A tryptophan on a long helix is the most distinctive residue of this site on the Mrr domain protein of a type IV restriction endonuclease from the Parcubacteria group. The binder is a 93-residue minibinder with three helices. All structures and effects on binding described here are estimates from computer prediction, and none has been measured.

Target sequence: MNNLKKRKRNRFERLNFLMLQTEKWLGVNNERRVVAAFNEEYPWENKISWLKEVRKATPKEDSEGIDVVFATDVGDIGLQVKSSENARERFVNRQVNGEIDPNIIPVFVSPSYTADDICRIVMSLIAVERKRQMAGSLRHC

Starting binder: EDEDDVSNAELIRRLIRVLERFVRKLQRMIEEEDDPDARRFLRKQLRILRQRLREIKQIPKDFLHPDRYYRRLAARLIRLFEEELKLEEEEEQ

Co-folded model of the target and the binder:
Amino acid sequence: MNNLKKRKRNRFERLNFLMLQTEKWLGVNNERRVVAAFNEEYPWENKISWLKEVRKATPKEDSEGIDVVFATDVGDIGLQVKSSENARERFVNRQVNGEIDPNIIPVFVSPSYTADDICRIVMSLIAVERKRQMAGSLRHC
Amino acid sequence: EDEDDVSNAELIRRLIRVLERFVRKLQRMIEEEDDPDARRFLRKQLRILRQRLREIKQIPKDFLHPDRYYRRLAARLIRLFEEELKLEEEEEQ
């Protein structure tokens, strides 16, 4: 492969990287808003007896498609935060295709959502998943 | 003055400006590209960037949380695009 072709390929790789970093930056803010909504604006420690921790995913968890972790009395629930409904749908399609863990909950968080909006929407999803995990545990008895 | 002294709104304004400059650079690269596959790739990047710009311009002011890490990521993104603009200008010569 000649140097000109290699330079063009390297440029395209740099352009792909820039676009991914832009999307990631938009997503990082929404992840932080979810964590902040629960930890700074909603005192869940006194109101939700079954929720133990709300935290950002570790790098390993992030590589598996998890942005935020909700540690509950029955197990951890992973959330993937998307800034558009189309991005959420693409994530779901990858789950259906077996590329991503189907138990991770993809959620659309609009940039315009308030902390109250975020907490209400996300808590409803987490509560449903917790009930599903409880039912699964009882079935294996 | 460093990133810590600049408001979130100013950081977003700077990001929008560098991305708009990059849109114009992509348009020129598309016009100068003779390879149809490369042009198609560049047109795809332009569409993605325009969509990201629309999303960034729609961000409400209360979205701009004062987290130092978020601010540093925005500054890094500005620098990455500025560096790519410089590289592309050098290649035009």

The tryptophan is target W25, which meets binder I12, L15, I56, I59, L73 and A74. Along the same target helix lie the hydrophobic F12, L15, L18 and M19, with R11 and R14 toward one end and R32 toward the other. Each mutant is made from and compared with the baseline, the best design so far.

## Mutant 1: L73F

L73F, in helix 3, leaves predicted affinity about the same. The leucine rests against target W25, and the larger phenylalanine reaches K24 as well. The ring fits without a clear benefit, so the starting design remains the baseline.

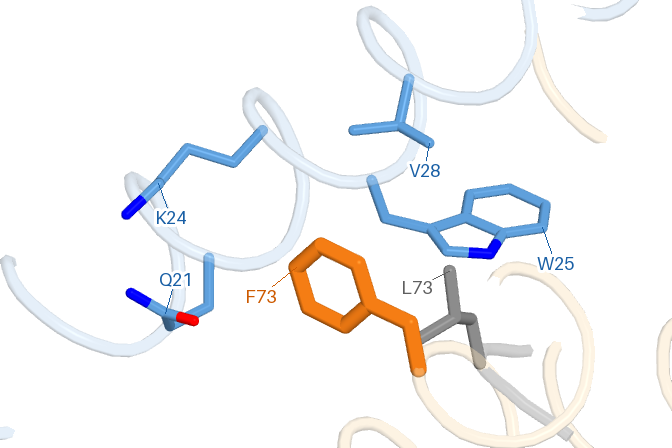
L73F, with the old side chain in gray, the new one in orange and target Q21, K24, W25 and V28 in blue. In every panel, a dashed line is a polar contact in that particular model; some don't hold up in repeat predictions, and the text doesn't count them.

## Mutant 2: E55R/P66Q/L73F

With E55R/P66Q/L73F, predicted affinity is essentially unchanged. In helix 2, E55 only grazes target L26, whereas arginine lies against L26 and P111, forms a salt bridge with E23 and hydrogen-bonds to S83. Loop position 66 has no lasting contact in either form, and F73 behaves as before. A richer set of contacts need not mean a better design, and the changes are dropped.

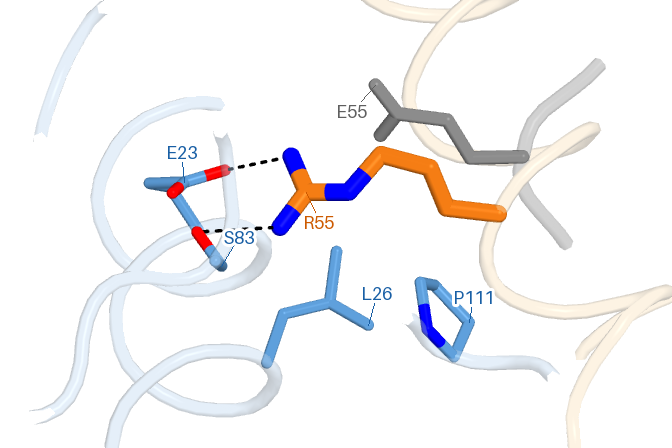
E55R beside target E23, L26, S83 and P111.

## Mutant 3: Y69E

Y69E makes no appreciable difference to predicted affinity. The helix 3 tyrosine has no persistent target contact, while glutamate pairs with target R32. An exposed salt bridge often repays little more than the cost of displacing water, which may explain the result. Y69 stays.

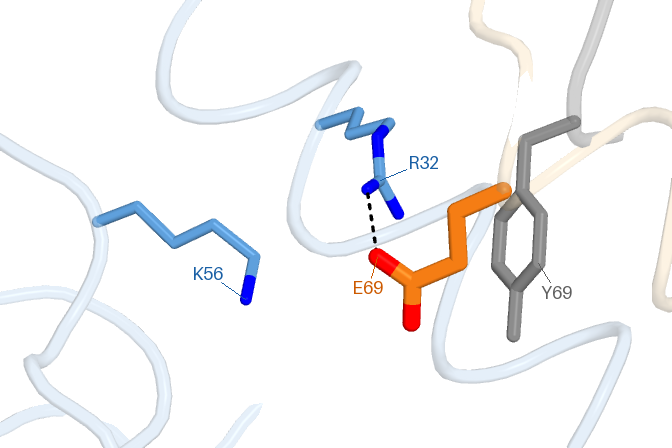
Y69E with target R32 and K56.

## Mutant 4: Y70V/L80R/L87R

Predicted affinity is much higher for Y70V/L80R/L87R, all in helix 3. Y70 lies against target N29 and R32. Valine keeps these contacts and adds both packing and a backbone hydrogen bond with W25, while binder Y69 now reaches target V28. R80 retains the leucine's contact with target F17 and hydrogen-bonds to Q21, as binder R76 lets go of it. R87 still touches target R14, despite their like charges.

A smaller residue at 70 may let the helix settle closer to the tryptophan, but the changes arrive together and none can be credited alone. This mutant becomes the baseline.

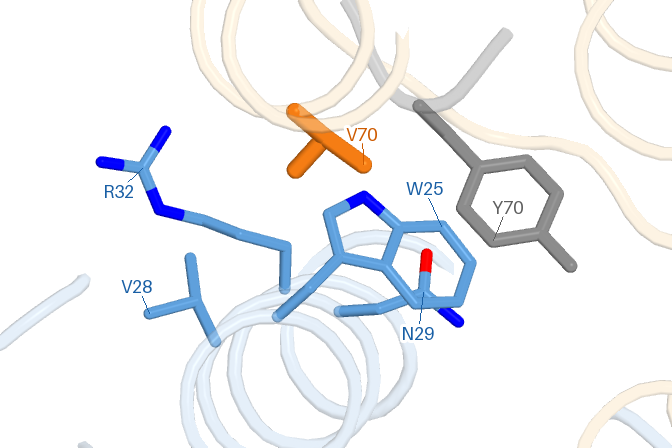
Y70V among target W25, V28, N29 and R32.

## Mutant 5: V70A/E84Q/R87L

V70A/E84Q/R87L matches the baseline in predicted affinity. Alanine gives up the valine's packing but preserves the backbone hydrogen bond to target W25. In helix 3, Q84 replaces a salt bridge to target R14 with a hydrogen bond, and L87 only brushes R14. Unless these effects cancel, the earlier gain needs neither the valine's branches nor arginine at 87. The baseline stands.

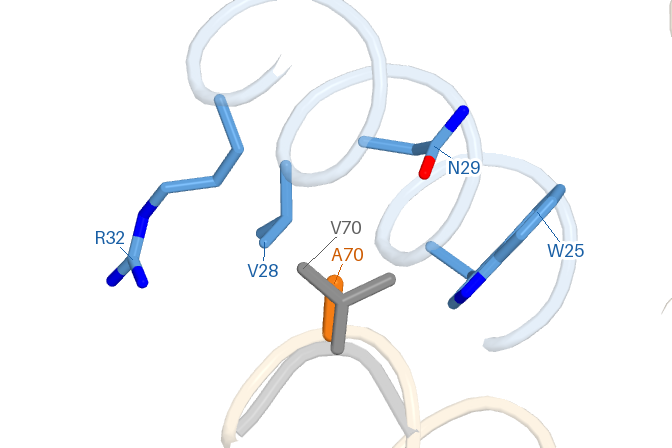
V70A against target W25, V28, N29 and R32.

## Mutant 6: E88Q

E88Q has little effect on predicted affinity. Near the end of helix 3, a salt bridge with target R11 gives way to simple packing. Binder E91 gains a bridge to target R14, so neighboring acids may compensate for one another. E88 is retained.

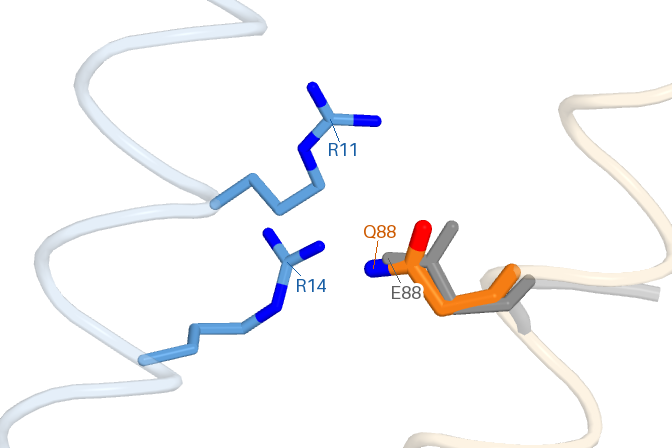
E88Q near target R11 and R14.

## Mutant 7: R52K

Predicted affinity holds steady with R52K. The helix 2 arginine lies across target T22 and L26 and forms a salt bridge with E23. Lysine touches the same residues without the bridge, suggesting that this charge pair contributes little. The baseline keeps R52.

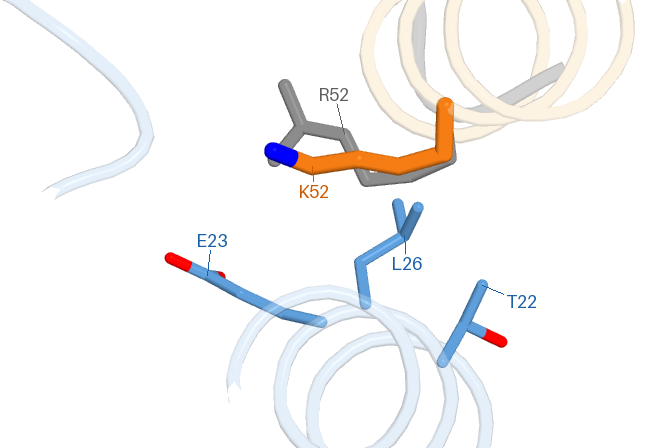
R52K alongside target T22, E23 and L26.

## Mutant 8: F41M

F41M gives about the same predicted affinity. In helix 2, phenylalanine spans target F12, L15 and N16, while methionine meets only F12. Binder A38 and L42 also lose touch with that ring, though Q45 moves against it. This patch appears to accept several packing arrangements, and the change is set aside.

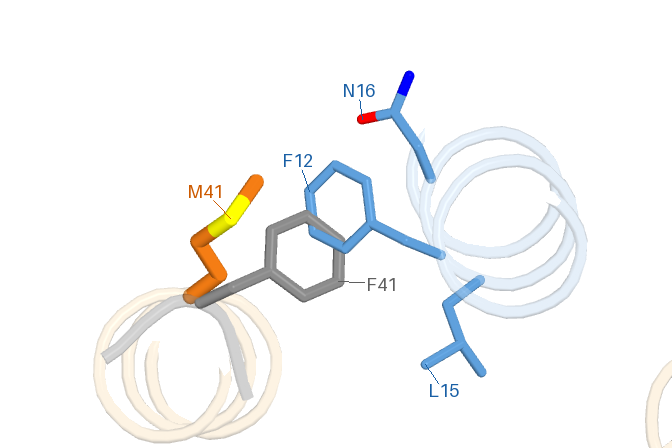
F41M facing target F12, L15 and N16.

## Mutant 9: E33L/A74V/E88D

For E33L/A74V/E88D, predicted affinity is much lower. Loop residue 33 trades its salt bridge with target K8 for glancing contact with K8 and F12. V74 sits against target W25 as alanine does, and the shorter D88 still pairs with R11. Binder F41 also slips away from target L15 and N16.

The lost bridge could matter, or the branched valine could crowd the tryptophan and suit the helix poorly. The contacts cannot separate these explanations, and all three changes are discarded.

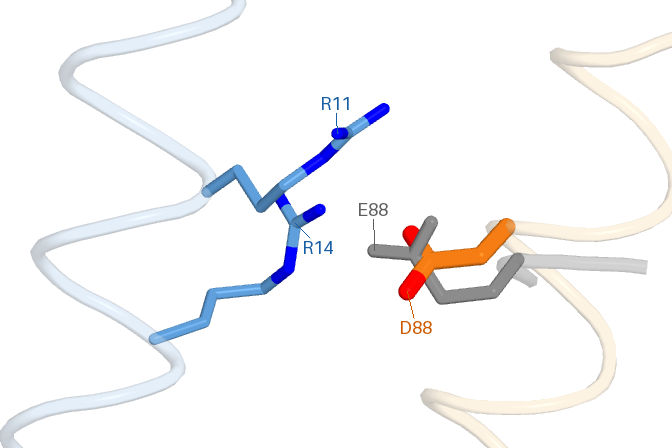
E88D with target R11 and R14.

## Mutant 10: Y69L/V70L/L77W

Y69L/V70L/L77W also has much lower predicted affinity. L69 loses the tyrosine's contact with target V28 and only skims R32. L70 keeps the backbone hydrogen bond to target W25, but its packing shifts from W25 to V28. Further along helix 3, W77 puts a bulky ring where leucine meets target Q21, T22 and W25, and binder I56 loses contact with W25. Crowding around the target tryptophan is a plausible cause, though no single change is isolated. The baseline is kept.

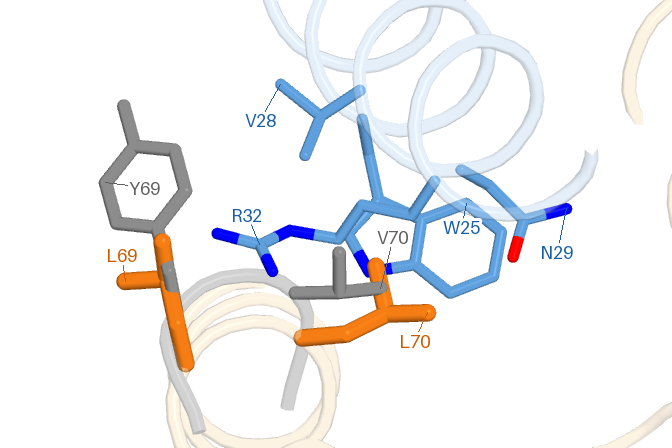
V70L and Y69L near target W25, V28, N29 and R32.

## Mutant 11: F41S/Q45L/E90A

F41S/Q45L/E90A leaves predicted affinity roughly level. Serine touches only target F12. One turn along helix 2, Q45 loses its hydrogen bond to target N16 as leucine packs against F12 and L15, perhaps replacing some of the missing ring's surface. Position 90, in helix 3, makes no stable target contact either way. None of these changes is adopted.

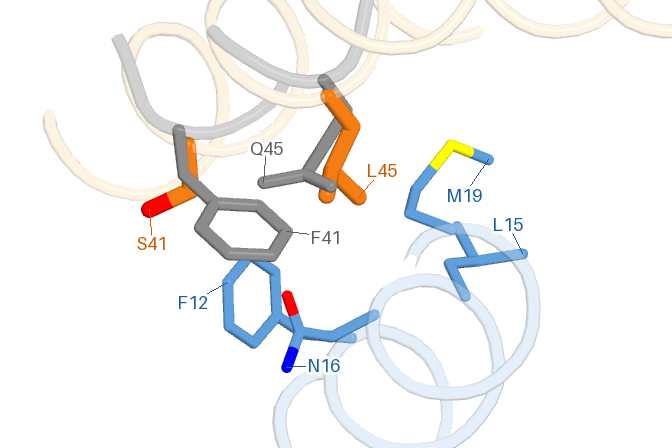
Q45L and F41S opposite target F12, L15, N16 and M19.

## Mutant 12: L77F

L77F lowers predicted affinity. Leucine fits against target Q21, T22 and W25, but phenylalanine loses T22, and the distant bridge between binder E91 and target R11 disappears. A flat, rigid ring seems to suit this space less well than leucine. That reading also fits mutant 10, which carries tryptophan here. L77 stays.

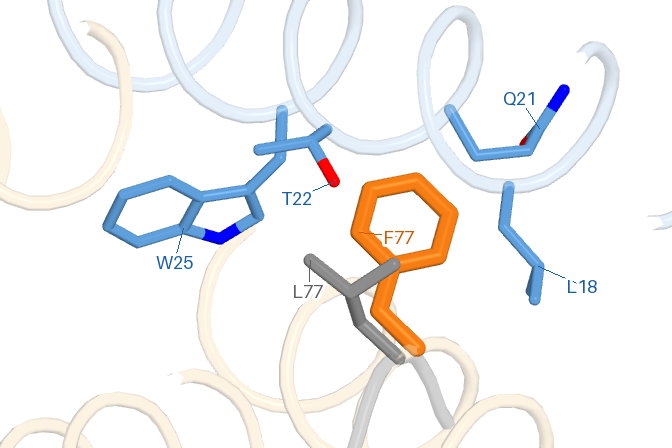
L77F among target L18, Q21, T22 and W25.

## Mutant 13: A38R/F41M/R87I

Predicted affinity barely moves with A38R/F41M/R87I. In helix 2, R38 contacts target F12 as alanine does, and M41 again meets only F12. I87 makes slight contact with target R14, ending the close approach of like charges. The bridge from binder E33 to target K8 is lost too, which suggests that its loss alone does not explain mutant 9. The baseline is unchanged.

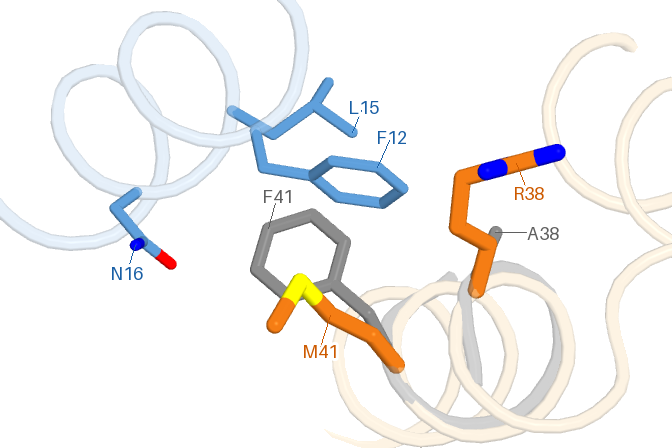
F41M and A38R beside target F12, L15 and N16.

## Mutant 14: Q45N/R52Q/P66D

Q45N/R52Q/P66D is comparable to the baseline in predicted affinity. N45 exchanges the hydrogen bond to target N16 for packing against L15 and M19. Q52 still covers target T22 and L26, with hydrogen bonds to E23 and the M19 backbone in place of the salt bridge. Position 66 remains without regular contact. As with lysine, position 52 seems able to do without its bridge. These changes are not carried forward.

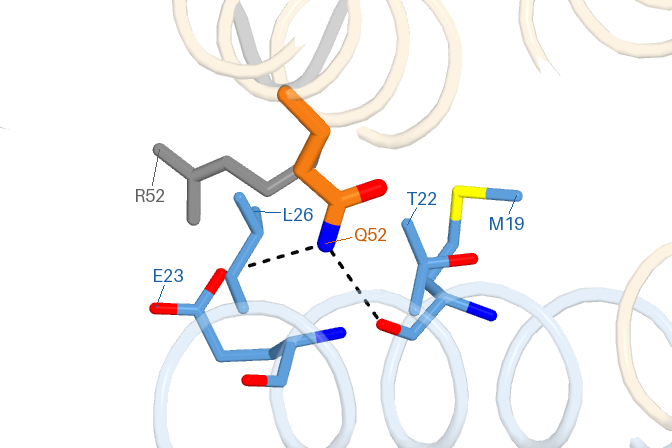
R52Q with target M19, T22, E23 and L26.

## Mutant 15: H65I

H65I raises predicted affinity. The histidine, in the loop before helix 3, has no sustained target contact, whereas isoleucine packs against target W25. Binder P60 also gains contact with target Y113, while I56 leaves W25 and F41 leaves target L15 and N16. Covering the tryptophan from the loop with a nonpolar side chain probably outweighs these losses. This mutant is the new baseline.

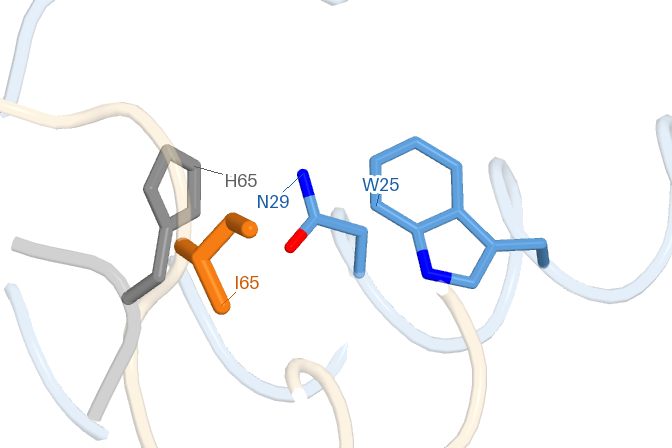
H65I next to target W25 and N29.

## Mutant 16: R87W

With R87W, predicted affinity stays about where it is. Arginine lies against the like-charged target R14, while tryptophan finds no lasting partner. Together with the leucine and isoleucine variants, this suggests that position 87 contributes little. R87 remains.

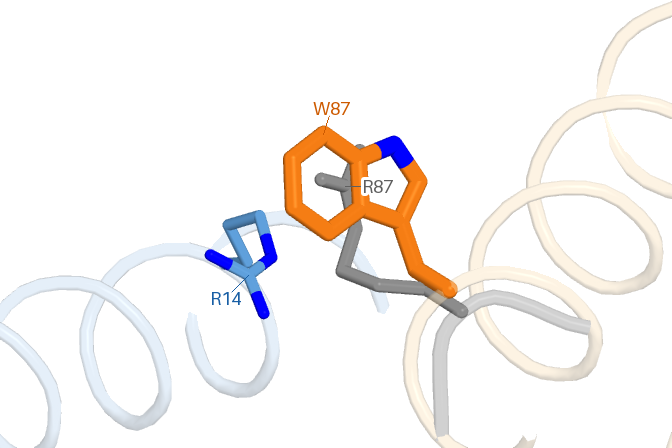
R87W and target R14.

## Mutant 17: Q58N

Q58N brings no real change in predicted affinity. At the end of helix 2, glutamine rests on target S112, and the shorter asparagine only grazes P111 and S112. This contact at the rim seems dispensable, and the baseline keeps Q58.

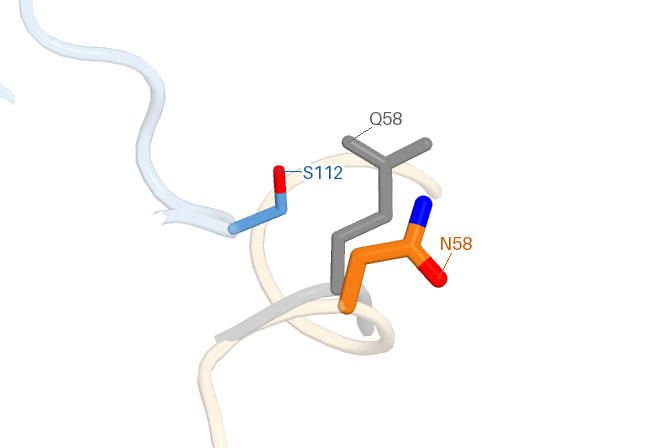
Q58N near target S112.

## Mutant 18: F41R

Predicted affinity is similar after F41R. In this baseline, F41 touches only target F12, and arginine does the same. Binder Q45 regains its hydrogen bond to target N16, while I48 loses M19. Tolerance of methionine, serine and arginine implies that the ring is not essential, although F41 stays.

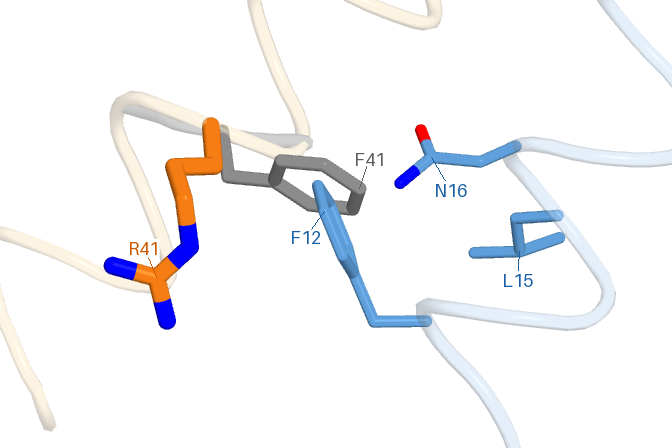
F41R opposite target F12, L15 and N16.

## Mutant 19: E55Q

E55Q leaves predicted affinity much as it is. Glutamate and glutamine have nearly the same shape, and both lie against target L26 and P111, so the charge appears unimportant. The change is not kept.

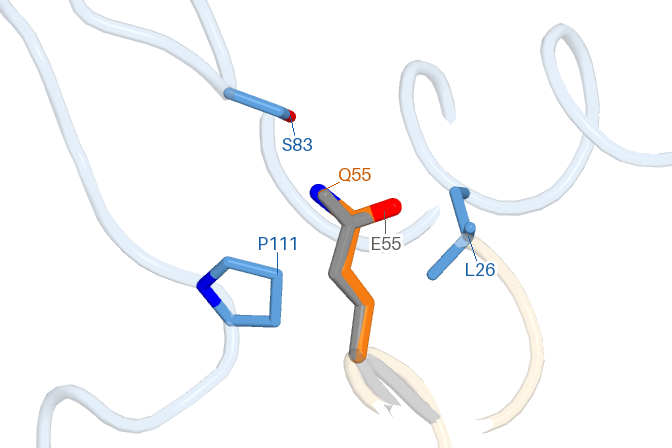
E55Q with target L26, S83 and P111.

## What the target favors

The best design is mutant 15, which carries H65I/Y70V/L80R/L87R. Its interface is modelled with confidence, and its predicted affinity is much higher than that of the starting design.

Final binder: EDEDDVSNAELIRRLIRVLERFVRKLQRMIEEEDDPDARRFLRKQLRILRQRLREIKQIPKDFLIPDRYVRRLAARLIRRFEEELKREEEEEQ

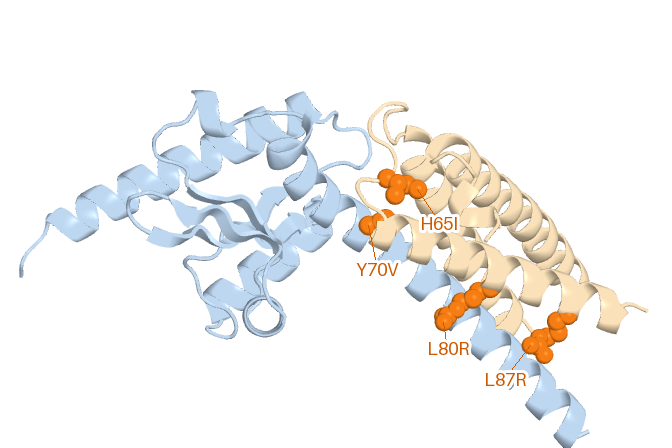
The final complex, with the target in pale blue, the binder in pale orange and side chains that differ from the start as orange spheres.

The predictions favor a close, nonpolar fit around target W25. Binder I12, L15, I59, I65, V70, A74 and L77 supply it. The clearest evidence, from single changes, supports isoleucine over histidine at 65 and leucine over phenylalanine at 77. Position 70 appears to suit a small residue, valine or alanine, with a backbone hydrogen bond to W25. R80, beside target F17, accompanies the largest gain but is never tested alone.

Binder F22, L26, I48, L49 and F81 cover target L15, L18 and M19, and P60 and F63 extend the interface toward target S112 and A36. These positions are never varied, so keeping them nonpolar is a cautious choice. Acids at binder 33, 67, 84 and 88 complement target K8, R32, R14 and R11, although neutral residues are tolerated at 84 and 88. Binder positions 41, 45, 52, 55 and 87 accept varied side chains, and added salt bridges at 55 or 69 bring no predicted gain.

The predictions argue most clearly against an aromatic ring at binder position 77. They also suggest caution with extra bulk at 70 and 74, beside the target tryptophan, although that evidence comes only from combined changes.